The starting design is an antibody Fv that lies across the strands of rat cystatin-12. All structures and binding outcomes here are computed predictions, and none comes from an experiment.

Target: KFIEIDKNEEEFAMSMEHVLFHFNENQNDDFAYKFLRVRRSLRKKYTQKYLVDLEMGRTLCGKYDEDIDNCPLQEGPGEKKVRCTYIVETRVWVTEFTILNSTCVQT

Starting design: VH: QVQLVQSGAEVKKPGASVKVSCKASGYTDTNYDINWVRQAPGQGLEWMGWILLKFGVADYAQKVQGRVTMTADTSTSTAYMDLRSLRSDDTAVYYCARTPFEVFGMGMDVWGQGTTVTVSS VL: DIVMTQTPLSLSVTPGQPASISCKSSQSLLESYGVNSLYWYLQKPGQPPQLLIYEASNRYSGVPDRFSGSGSGTDFTLKISRVEAEDVGIYYCMQELNGRITFGQGTKVEIK

Co-folded model of the target and the binder:
Amino acid sequence: KFIEIDKNEEEFAMSMEHVLFHFNENQNDDFAYKFLRVRRSLRKKYTQKYLVDLEMGRTLCGKYDEDIDNCPLQEGPGEKKVRCTYIVETRVWVTEFTILNSTCVQT
Amino acid sequence: QVQLVQSGAEVKKPGASVKVSCKASGYTDTNYDINWVRQAPGQGLEWMGWILLKFGVADYAQKVQGRVTMTADTSTSTAYMDLRSLRSDDTAVYYCARTPFEVFGMGMDVWGQGTTVTVSS
Amino acid sequence: DIVMTQTPLSLSVTPGQPASISCKSSQSLLESYGVNSLYWYLQKPGQPPQLLIYEASNRYSGVPDRFSGSGSGTDFTLKISRVEAEDVGIYYCMQELNGRITFGQGTKVEIK
């Protein structure tokens, strides 16, 4: 019962930001990852559950550096990318996110 | 060696349903999509939808929305496509094809052999 | 849906000569990090389609280097530098923007 939605919808965008934060907090790489692209953006009909399918790339910045969004990606031998799919329940009125399921594959 | 093996040919009457299976071998995980693509006789390729095996989540082409259901059984590495309310213009070869997650932007790299579905009165 | 338009729809080529197939999309296929969601497939007679080119210009494993893809945005080209008998079949371009797929009409390539 998931349907495609616009990736720019507020609740989806907030879900994307949360899963990126969650990924960077929980992965054991010292470098921060940033978004490369959104592959799929879906919402389970009549719910606040989102499927977030995205690609992220390793940057030259550390996890705690400022302004990771403007940090260059590592290229060549240092290039590292991941594709992750998350099922996230998002309650914007209390700024609460629950990752219900996830899988990540390094490329 | 990765293979997708589909169920055999089907002959159906208008109004009936068909369920085509697509079994993967040589895989040890569920890090891929299965797409369903059909081809009417003498015609081009038409995408019908995809299913994300790990989560059982599917999305469908608008033209078949409401008539198709895609499911998966991860314990047997098998995807299914169920098309209902068949019409004569659903006569086609139905392919399953995988898109792996481990290569960014990889298209459909492995295809099943195809399943011919004929809808005739 | 994004419409994919191929030209020509049929192409008859002398062995050893080049061939070129055009594919145009109704929307830009250029993604935010600089790649195009554009793919080429070949369907040989009696076979399922097979992947040739992914993300506009990358050859799939085992694809001979006489095949090359180019283009960006809305205009894409598949070139075969020297057509061989085994290249006979129908070529399809495909887009996969935002997880939704459409194919071009196909271009039939024959040896004359």
């Amino acid at each position: 019962k998931f349907i495609e939605i616009d990736k720019n919808e507020e609740e989806f965008a907030m879900s994307m930001e949360h899963v990126l934060f969650h990924f960077n907090e929980n992965q054991n790489d010292d470098f921060a990852y940033k978004f490369l692209r959104v592959r799929r953006s879906l919402r389970k009909k009549y719910t606040q559950k989102y499927l977030v399918d995205l690609e992220m790339g390793r940057t030259l910045c550390g996890k705690y550096d400022e302004d990771i969004d403007n940090c260059p990606l590592q290229e060549g031998p240092g290039e590292k990318k991941v594709r992750c799919t998350y099922i996230v329940e998002t309650r914007v009125w209390v700024t609460e996110f629950t990752i219900l399921n996830s899988t990540c594959v390094q490329t | 060696q990765v293979q997708l093996v589909q169920s055999g040919a089907e002959v159906k009457k208008p109004g009936a349903s068909v369920k085509v299976s697509c079994k993967a071998s040589g895989y040890t995980d569920t890090n891929y999509d299965i797409n369903w693509v059909r081809q009417a006789p003498g015609q081009g390729l038409e995408w019908m939808g995809w299913i994300l095996l790990k989560f059982g989540v599917a999305d469908y082409a608008q033209k078949v929305q409401g008539r198709v259901t895609m499911t998966a059984d991860t314990s047997t590495s098998t995807a299914y496509m169920d098309l209902r309310s068949l019409r004569s213009d659903d006569t086609a070869v139905y392919y399953c094809a995988r898109t792996p997650f481990e290569v960014f932007g990889m298209g459909m790299d492995v295809w099943g052999q195809g399943t011919t579905v004929t809808v005739s009165s | 849906d994004i419409v994919m338009t191929q030209t020509p729809l049929s192409l008859s080529v002398t062995p050893g000569q080049p061939a070129s197939i055009s594919c145009k999309s109704s929307q830009s296929l250029l993604e935010s990090y600089g790649v195009n969601s554009l793919y080429w497939y070949l369907q040989k007679p009696g076979q399922p389609p097979q992947l040739l080119i992914y993300e506009a210009s990358n050859r799939y494993s085992g694809v001979p280097d006489r095949f090359s893809g180019s283009g960006s945005g809305t205009d894409f080209t598949l070139k075969i530098s020297r057509v061989e008998a085994e290249d006979v079949g129908i070529y399809y371009c495909m887009q996969e923007l935002n997880g939704r797929i459409t194919f071009g009409q196909g271009t039939k390539v024959e040896i004359k």

Numbering runs sequentially along each chain. H: and L: mark the binder's heavy and light chains, and target residues have no prefix.

Three binder acids meet a row of target arginines: H:D33 pairs with R40, L:E96 with R39 and L:E55 with R37. Aromatic rings cover much of the remaining site, with H:W50 on R40 and L42, H:F55 on T85, I87 and N101 through T103, and H:F101 on R83 and V105. Each step mutates the parent, meaning the best design so far.

Problem: Can we order H:K54→G, H:F104→R and L:N98→G without expecting to lose binding?

Solution: No, predicted binding drops sharply, and the parent stays. H:F104 lies against E55, K81, V82, R83 and T107. Arginine gains a salt bridge to E55 but leaves V82 and R83 and brings positive charge near R37 and K81, plausibly a poor trade. H:G54 gives up the lysine's packing on T103, while position L:98 remains marginal.

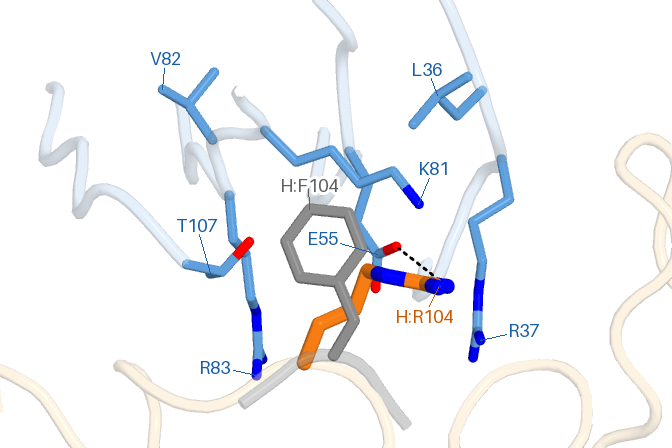
H:F104→R near R37, E55, K81 and R83, with the old side chain gray, the new one orange and target residues blue. Only one of the repeated predictions is pictured each time, with dashes for its possible hydrogen bonds; some don't hold up in repeat predictions, and the text doesn't count them.

Problem: Is the combination H:V57→L, L:Y33→W and L:E55→Y neutral for predicted binding?

Solution: No, it is predicted to be very detrimental, so it is dropped. L:Y55 hydrogen-bonds to R37 but cannot replace the salt bridge. L:W33 still rests on L36 and R37, exchanging a hydrogen bond to target E55 for one to the L36 backbone. H:L57 keeps F2 and moves from L51 to I87. The lost charge pair is a likely cost, though nothing isolates it.

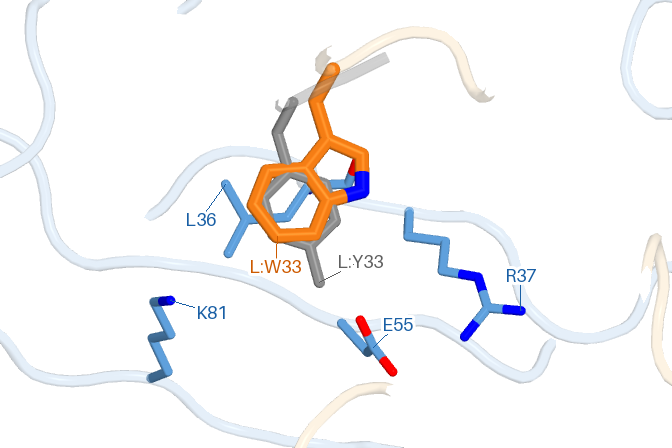
L:Y33→W beside target L36, R37, E55 and K81.

Problem: Would H:L52→R, H:F104→K and H:G105→K hurt the modelled grip?

Solution: Yes, they are predicted to weaken it greatly, and the parent stands. The variant has no reliable placement, so its contacts cannot be read. In the parent, H:F104 covers K81 and R83, H:G105 grazes R39, and H:L52 lies near L51 and T85. Three added positive charges probably suit this basic surface badly.

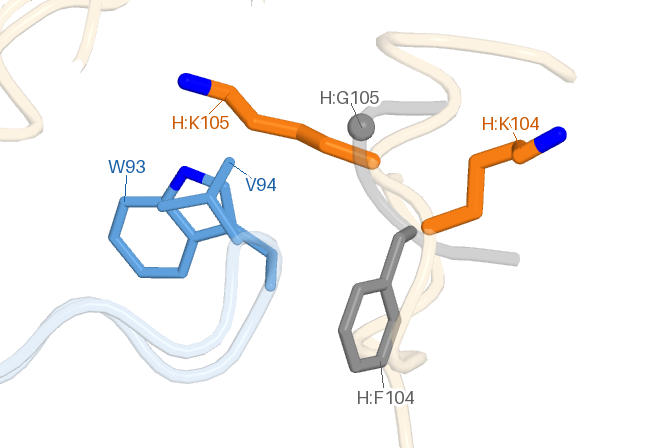
H:F104→K and H:G105→K near target W93 and V94, with the old binder overlaid on the new pose.

Problem: Can we make H:L52→F, H:F104→Y and L:E96→D without a predicted loss?

Solution: Yes, binding is expected to improve, and this becomes the parent. Where leucine only brushes the target, H:F52 packs against T85 and T103, perhaps filling spare room. H:Y104 keeps E55 and R83, adds R37 and R39, and hydrogen-bonds to the R39 backbone. An uncharged ring can lie along arginines without repelling them. The shorter L:D96 preserves the R39 salt bridge. The credit belongs to the set.

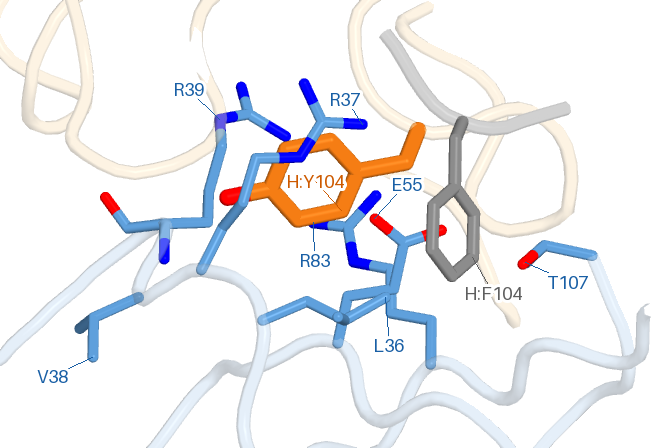
H:F104→Y among target R37, R39, E55 and R83.

Problem: Are H:V103→P, L:L30→V and L:S37→A neutral as far as predicted binding goes?

Solution: Yes, they come out about neutral in the prediction, and the parent is kept. None of these positions holds the target steadily, before or after. Elsewhere, H:E102 gains packing on V105 and T107 while hydrogen bonds from H:K54 and H:Y104 disappear, changes that may offset each other.

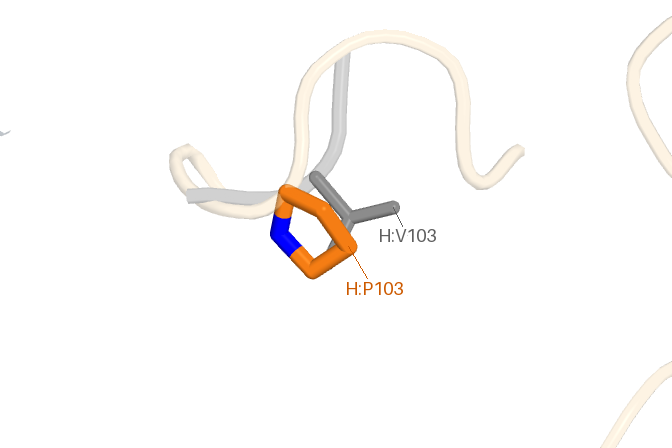
H:V103→P, with no target residue near enough to draw.

Problem: Would a variant with H:A58→T, H:V103→P and L:S37→A loosen the predicted hold?

Solution: No, binding is expected to hold steady, leaving the parent in place. H:A58 skims F2, and threonine adds only glancing contact with K1 and L42. The other two positions stay off the target. H:E102 again reaches V105 and T107, while L:R100 loses its salt bridge to E4.

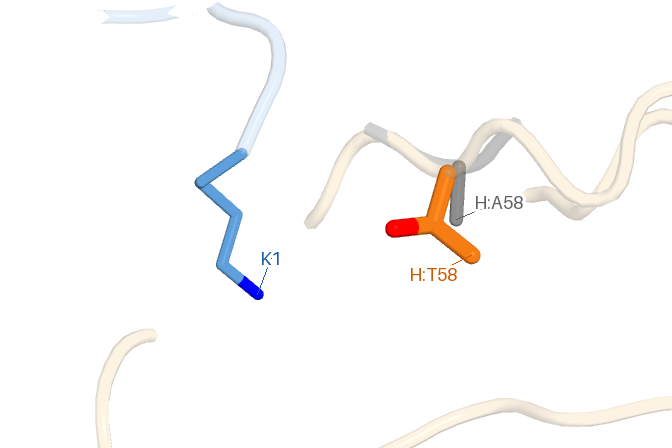
H:A58→T beside target K1.

Problem: Is it safe, by the prediction, to order H:D33→E with H:A58→T?

Solution: No, computed binding falls steeply, and the pair is discarded. H:D33 bridges R39 and R40 in this parent. The longer glutamate keeps both and reaches R83, but also approaches the negative D53. H:T58 still only skims F2 and is tolerated in the previous step, so suspicion falls on H:E33. An extra salt bridge may not repay the nearby repulsion.

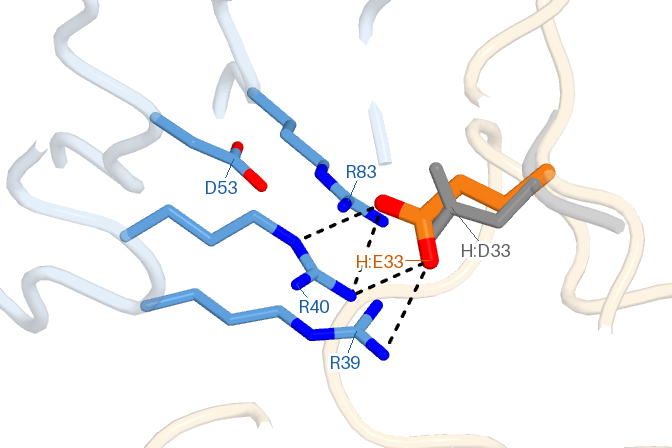
H:D33→E among target R39, R40, D53 and R83.

Problem: Is L:L30→V with L:S37→A a neutral change?

Solution: Yes, predicted binding is about the same, and the parent remains. Both mutations trim side chains that have no lasting target contact here. A salt bridge appears between L:E31 and R37, without evident benefit.

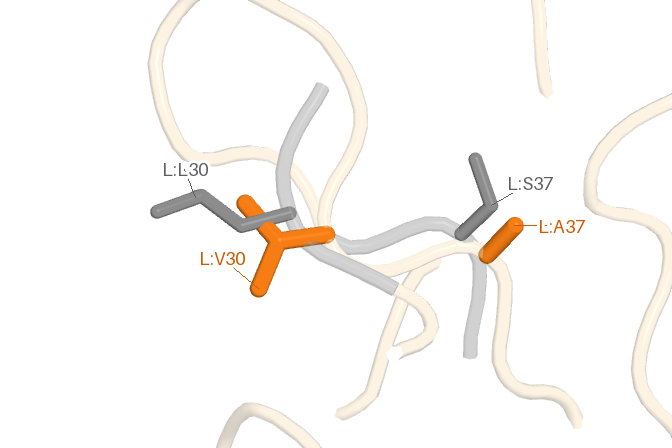
L:L30→V and L:S37→A, with no target residue within drawing range.

Problem: Would H:A58→T with H:V103→P weaken the modelled grip?

Solution: No, it is predicted to stay level, and neither mutation is carried forward. H:T58 lightly meets F2 and now L42, and H:P103, like the valine, finds no steady partner. H:E102 gains V105 and T107 as H:D59 leaves L42, apparently an even exchange.

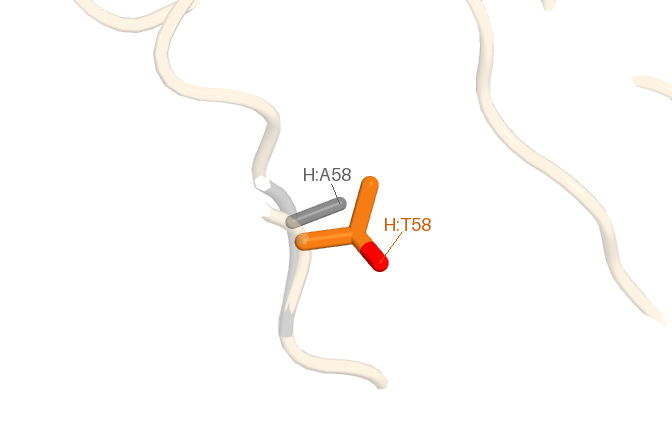
H:A58→T, with no target residue close enough to show.

Problem: Can we combine H:A58→T, H:V103→P and L:L30→V at no predicted cost?

Solution: Not quite: predicted binding slips slightly, so we keep the parent. The mutated positions remain as peripheral as before. Elsewhere, H:F101 leaves T103, H:D59 leaves L42 and L:R100 loses its E4 salt bridge. These indirect losses may just outweigh gains at H:E102 and L:E31.

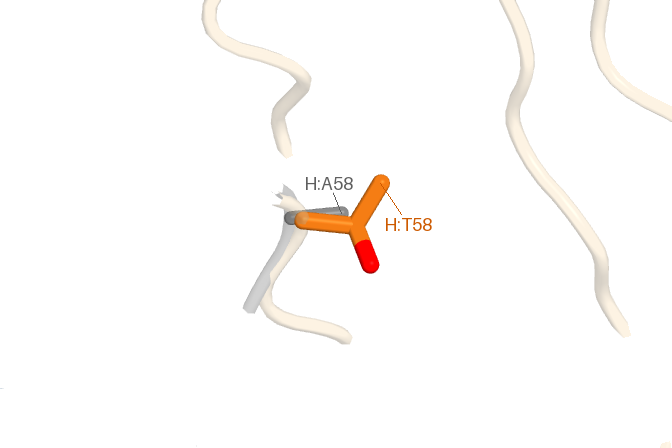
H:A58→T, with the target too distant to be drawn.

Problem: Do H:F55→Y, H:A58→I and H:E102→T add up to a neutral change?

Solution: No, they are predicted to be detrimental and are set aside. H:Y55 keeps T85, I87 and N101, but replaces packing on S102 and T103 with a hydrogen bond to T103, a residue that H:N31 now loses. H:I58 only grazes F2, and H:T102 gains a backbone hydrogen bond to R83. The added hydroxyl may disturb a patch that fits phenylalanine, though the other mutations could contribute.

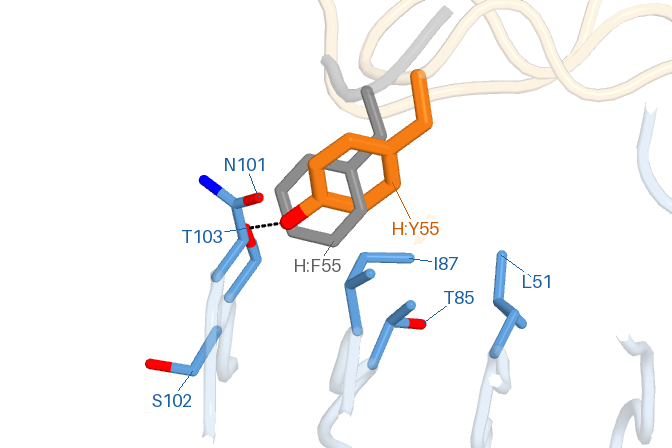
H:F55→Y against target T85, I87, N101 and T103.

Problem: Would H:D33→Q, H:F55→S and H:F101→M harm the predicted hold on the target?

Solution: Yes, modelled binding is far weaker, and the parent stays. No trustworthy pose emerges, so we reason from what is removed. Glutamine lacks the charge that pairs with R39 and R40, serine is too small to cover the T85 and I87 patch, and methionine replaces a ring spanning R83, C84, T85, T103 and V105. Several anchors probably weaken together.

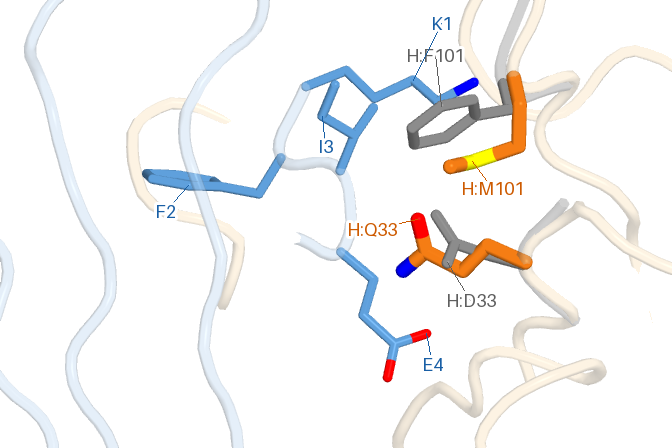
H:F101→M and H:D33→Q near target K1, F2, I3 and E4, with the old binder overlaid on the new pose.

Problem: Can we order H:K54→S, H:Y104→W and L:R100→Y and expect to keep binding?

Solution: Yes, predicted binding improves slightly, making this the parent. H:W104 loses the tyrosine's hydrogen bond but retains R37, R39, E55 and R83 and adds V38. H:S54 gives up the hydrogen bond and packing at T103, and L:Y100 gives up the E4 salt bridge. The broader ring may compensate, although its contribution is not isolated.

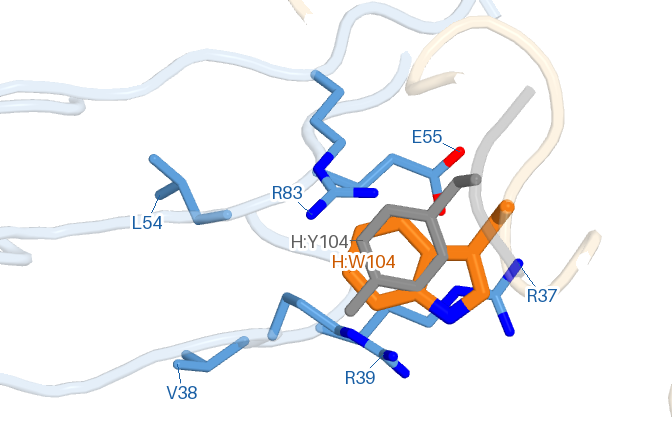
H:Y104→W among target R37, V38, R39, E55 and R83.

Problem: Is H:V103→P with H:W104→Y neutral in this parent?

Solution: No, the predicted loss is large, and the pair is rejected. Tyrosine keeps most of the tryptophan's partners but loses V38 and does not recover its earlier bond to the R39 backbone. Position H:103 stays clear of the target. These modest contact changes do not explain so large a drop.

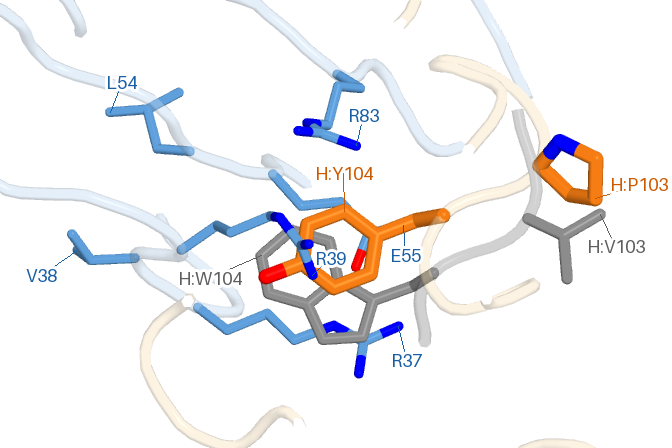
H:W104→Y and H:V103→P, with target R37, V38, R39, E55 and R83.

Problem: Would H:F55→Y, H:F101→Q and L:Y33→Q hurt the computed grip?

Solution: Yes, it is predicted to weaken severely, so the parent is unchanged. The new pose is too uncertain to interpret. In the parent, H:F101 lies on R83, L:Y33 lies on R37 and bonds to K7 and the V38 backbone, and H:F55 covers the patch around I87. Replacing two rings with flexible amides and making another more polar probably undermines that packing.

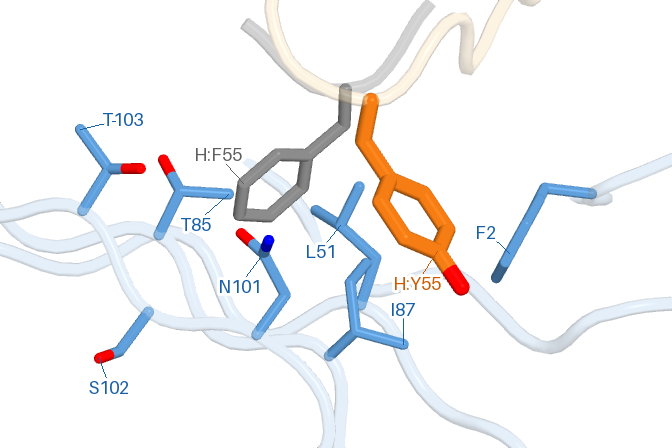
H:F55→Y near target F2, L51, T85, I87 and T103.

Problem: Can we introduce H:S54→K and H:V103→P without sacrificing predicted binding?

Solution: Yes, a slight gain is predicted, and both pass into the new parent. The restored H:K54 packs against T103 and hydrogen-bonds to it. The pose shifts, and H:P103 now rests on K81, V105, Q106 and T107, where valine has no steady contact. H:F101 regains C84 and T85. Proline may stiffen the loop usefully, but earlier steps containing it bring no gain, so any benefit seems to depend on its surroundings.

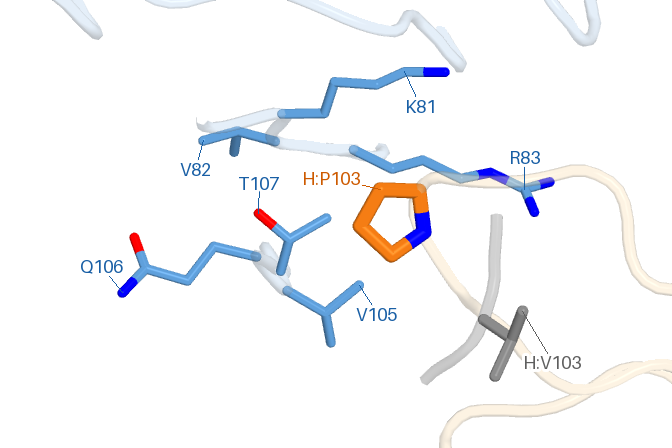
H:V103→P beside target K81, V105, Q106 and T107, with the old binder overlaid on the new pose.

Problem: Is the set H:D33→N, H:W104→R and L:N98→G a neutral one?

Solution: No, it is predicted to be strongly detrimental, and the parent stands. The variant finds no dependable pose. Asparagine removes the charge that pairs with R40, and arginine replaces a ring resting on T107, while L:N98 has only faint contacts to lose. Once more, a more positive binder probably fares poorly against the target's arginines.

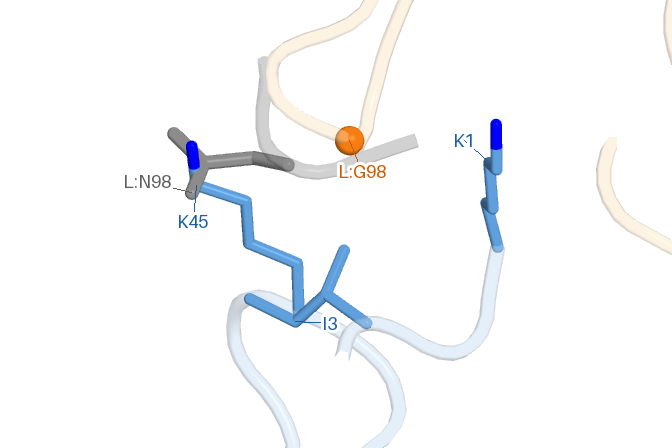
L:N98→G near target K1, I3 and K45, with the old binder overlaid on the new pose.

Problem: Would H:W104→Y with L:Y100→R loosen the modelled hold?

Solution: No, binding is expected to stay about level, and the parent is retained. In this parent H:W104 rests only on T107. Tyrosine returns to R37, R39, E55 and R83 with its bond to the R39 backbone, and L:R100 restores the E4 salt bridge. Losses elsewhere, including H:F55 on T103 and H:P103 on K81, may cancel those gains.

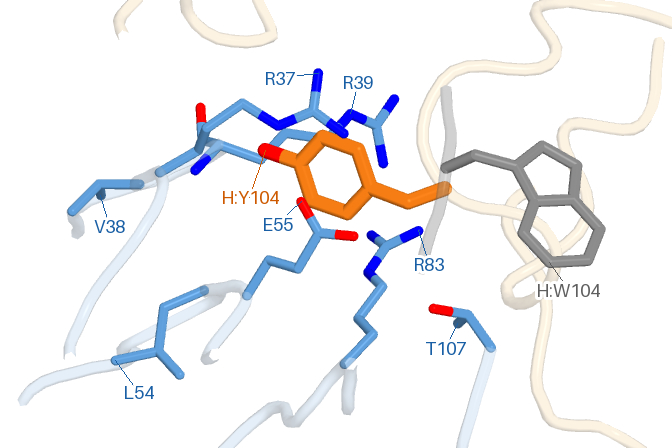
H:W104→Y among target R37, R39, E55, R83 and T107.

Problem: Can we order H:D33→E and H:E102→T with no predicted penalty?

Solution: No, computed binding drops, and neither is kept. H:T102 preserves the backbone hydrogen bond to R83, which needs no particular side chain. H:E33 keeps R40 and adds R83 but again approaches D53, while H:K54 loses its bond to T103. The recurrence suggests that glutamate reaches too far, though it is never tested alone.

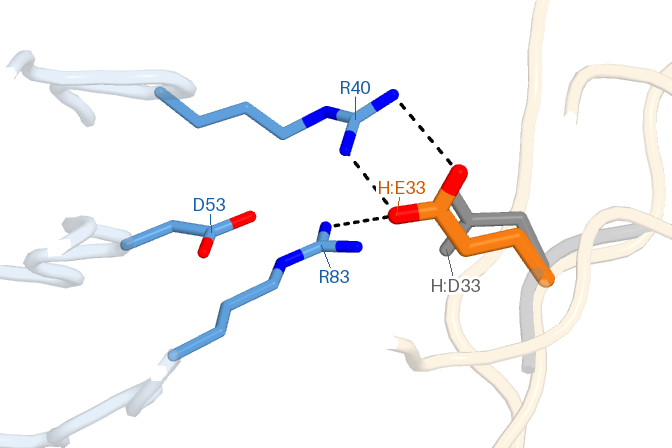
H:D33→E beside target R40, D53 and R83.

The best design overall comes from the step that pairs H:S54→K with H:V103→P. It differs from the start by H:L52→F, H:V103→P, H:F104→W, L:E96→D and L:R100→Y, and is predicted to bind far better, with a confidently modelled interface.

Final design: VH: QVQLVQSGAEVKKPGASVKVSCKASGYTDTNYDINWVRQAPGQGLEWMGWIFLKFGVADYAQKVQGRVTMTADTSTSTAYMDLRSLRSDDTAVYYCARTPFEPWGMGMDVWGQGTTVTVSS VL: DIVMTQTPLSLSVTPGQPASISCKSSQSLLESYGVNSLYWYLQKPGQPPQLLIYEASNRYSGVPDRFSGSGSGTDFTLKISRVEAEDVGIYYCMQDLNGYITFGQGTKVEIK

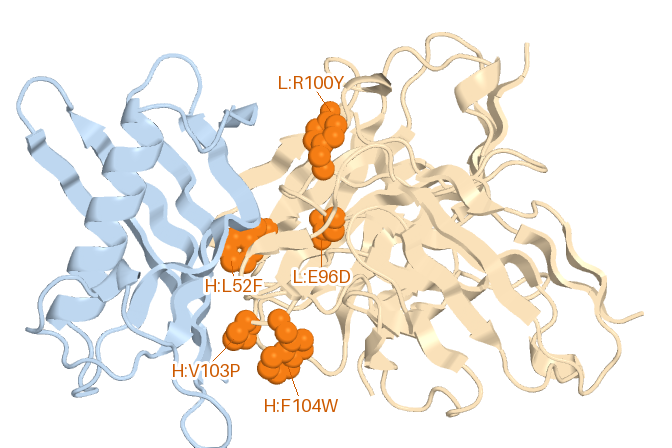
The whole final complex, with the target pale blue, the binder pale orange and side chains that differ from the start as orange spheres.

What, then, does this target want? The predictions favor acids facing its arginines: a short aspartate at H:33 for R40, and glutamates at L:31 and L:55 for R37. They favor aromatic cover across the strands, with H:W50 on R40 and L42 and phenylalanines at H:52, H:55 and H:101 around T85 and T103, supported by a hydrogen bond from H:K54. At H:104 they favor tryptophan or tyrosine, depending on the surrounding residues, and proline at H:103 appears useful when the pose brings it onto the target. Small changes at H:58, L:30 and L:37 offer little where they are tried.

The predictions disfavor designs that put a positive charge at H:104, lengthen or neutralize H:D33, remove the acid at L:55, or replace H:F55, H:F101 or L:Y33. Because every step changes several residues, these preferences are inferences from combinations of mutations.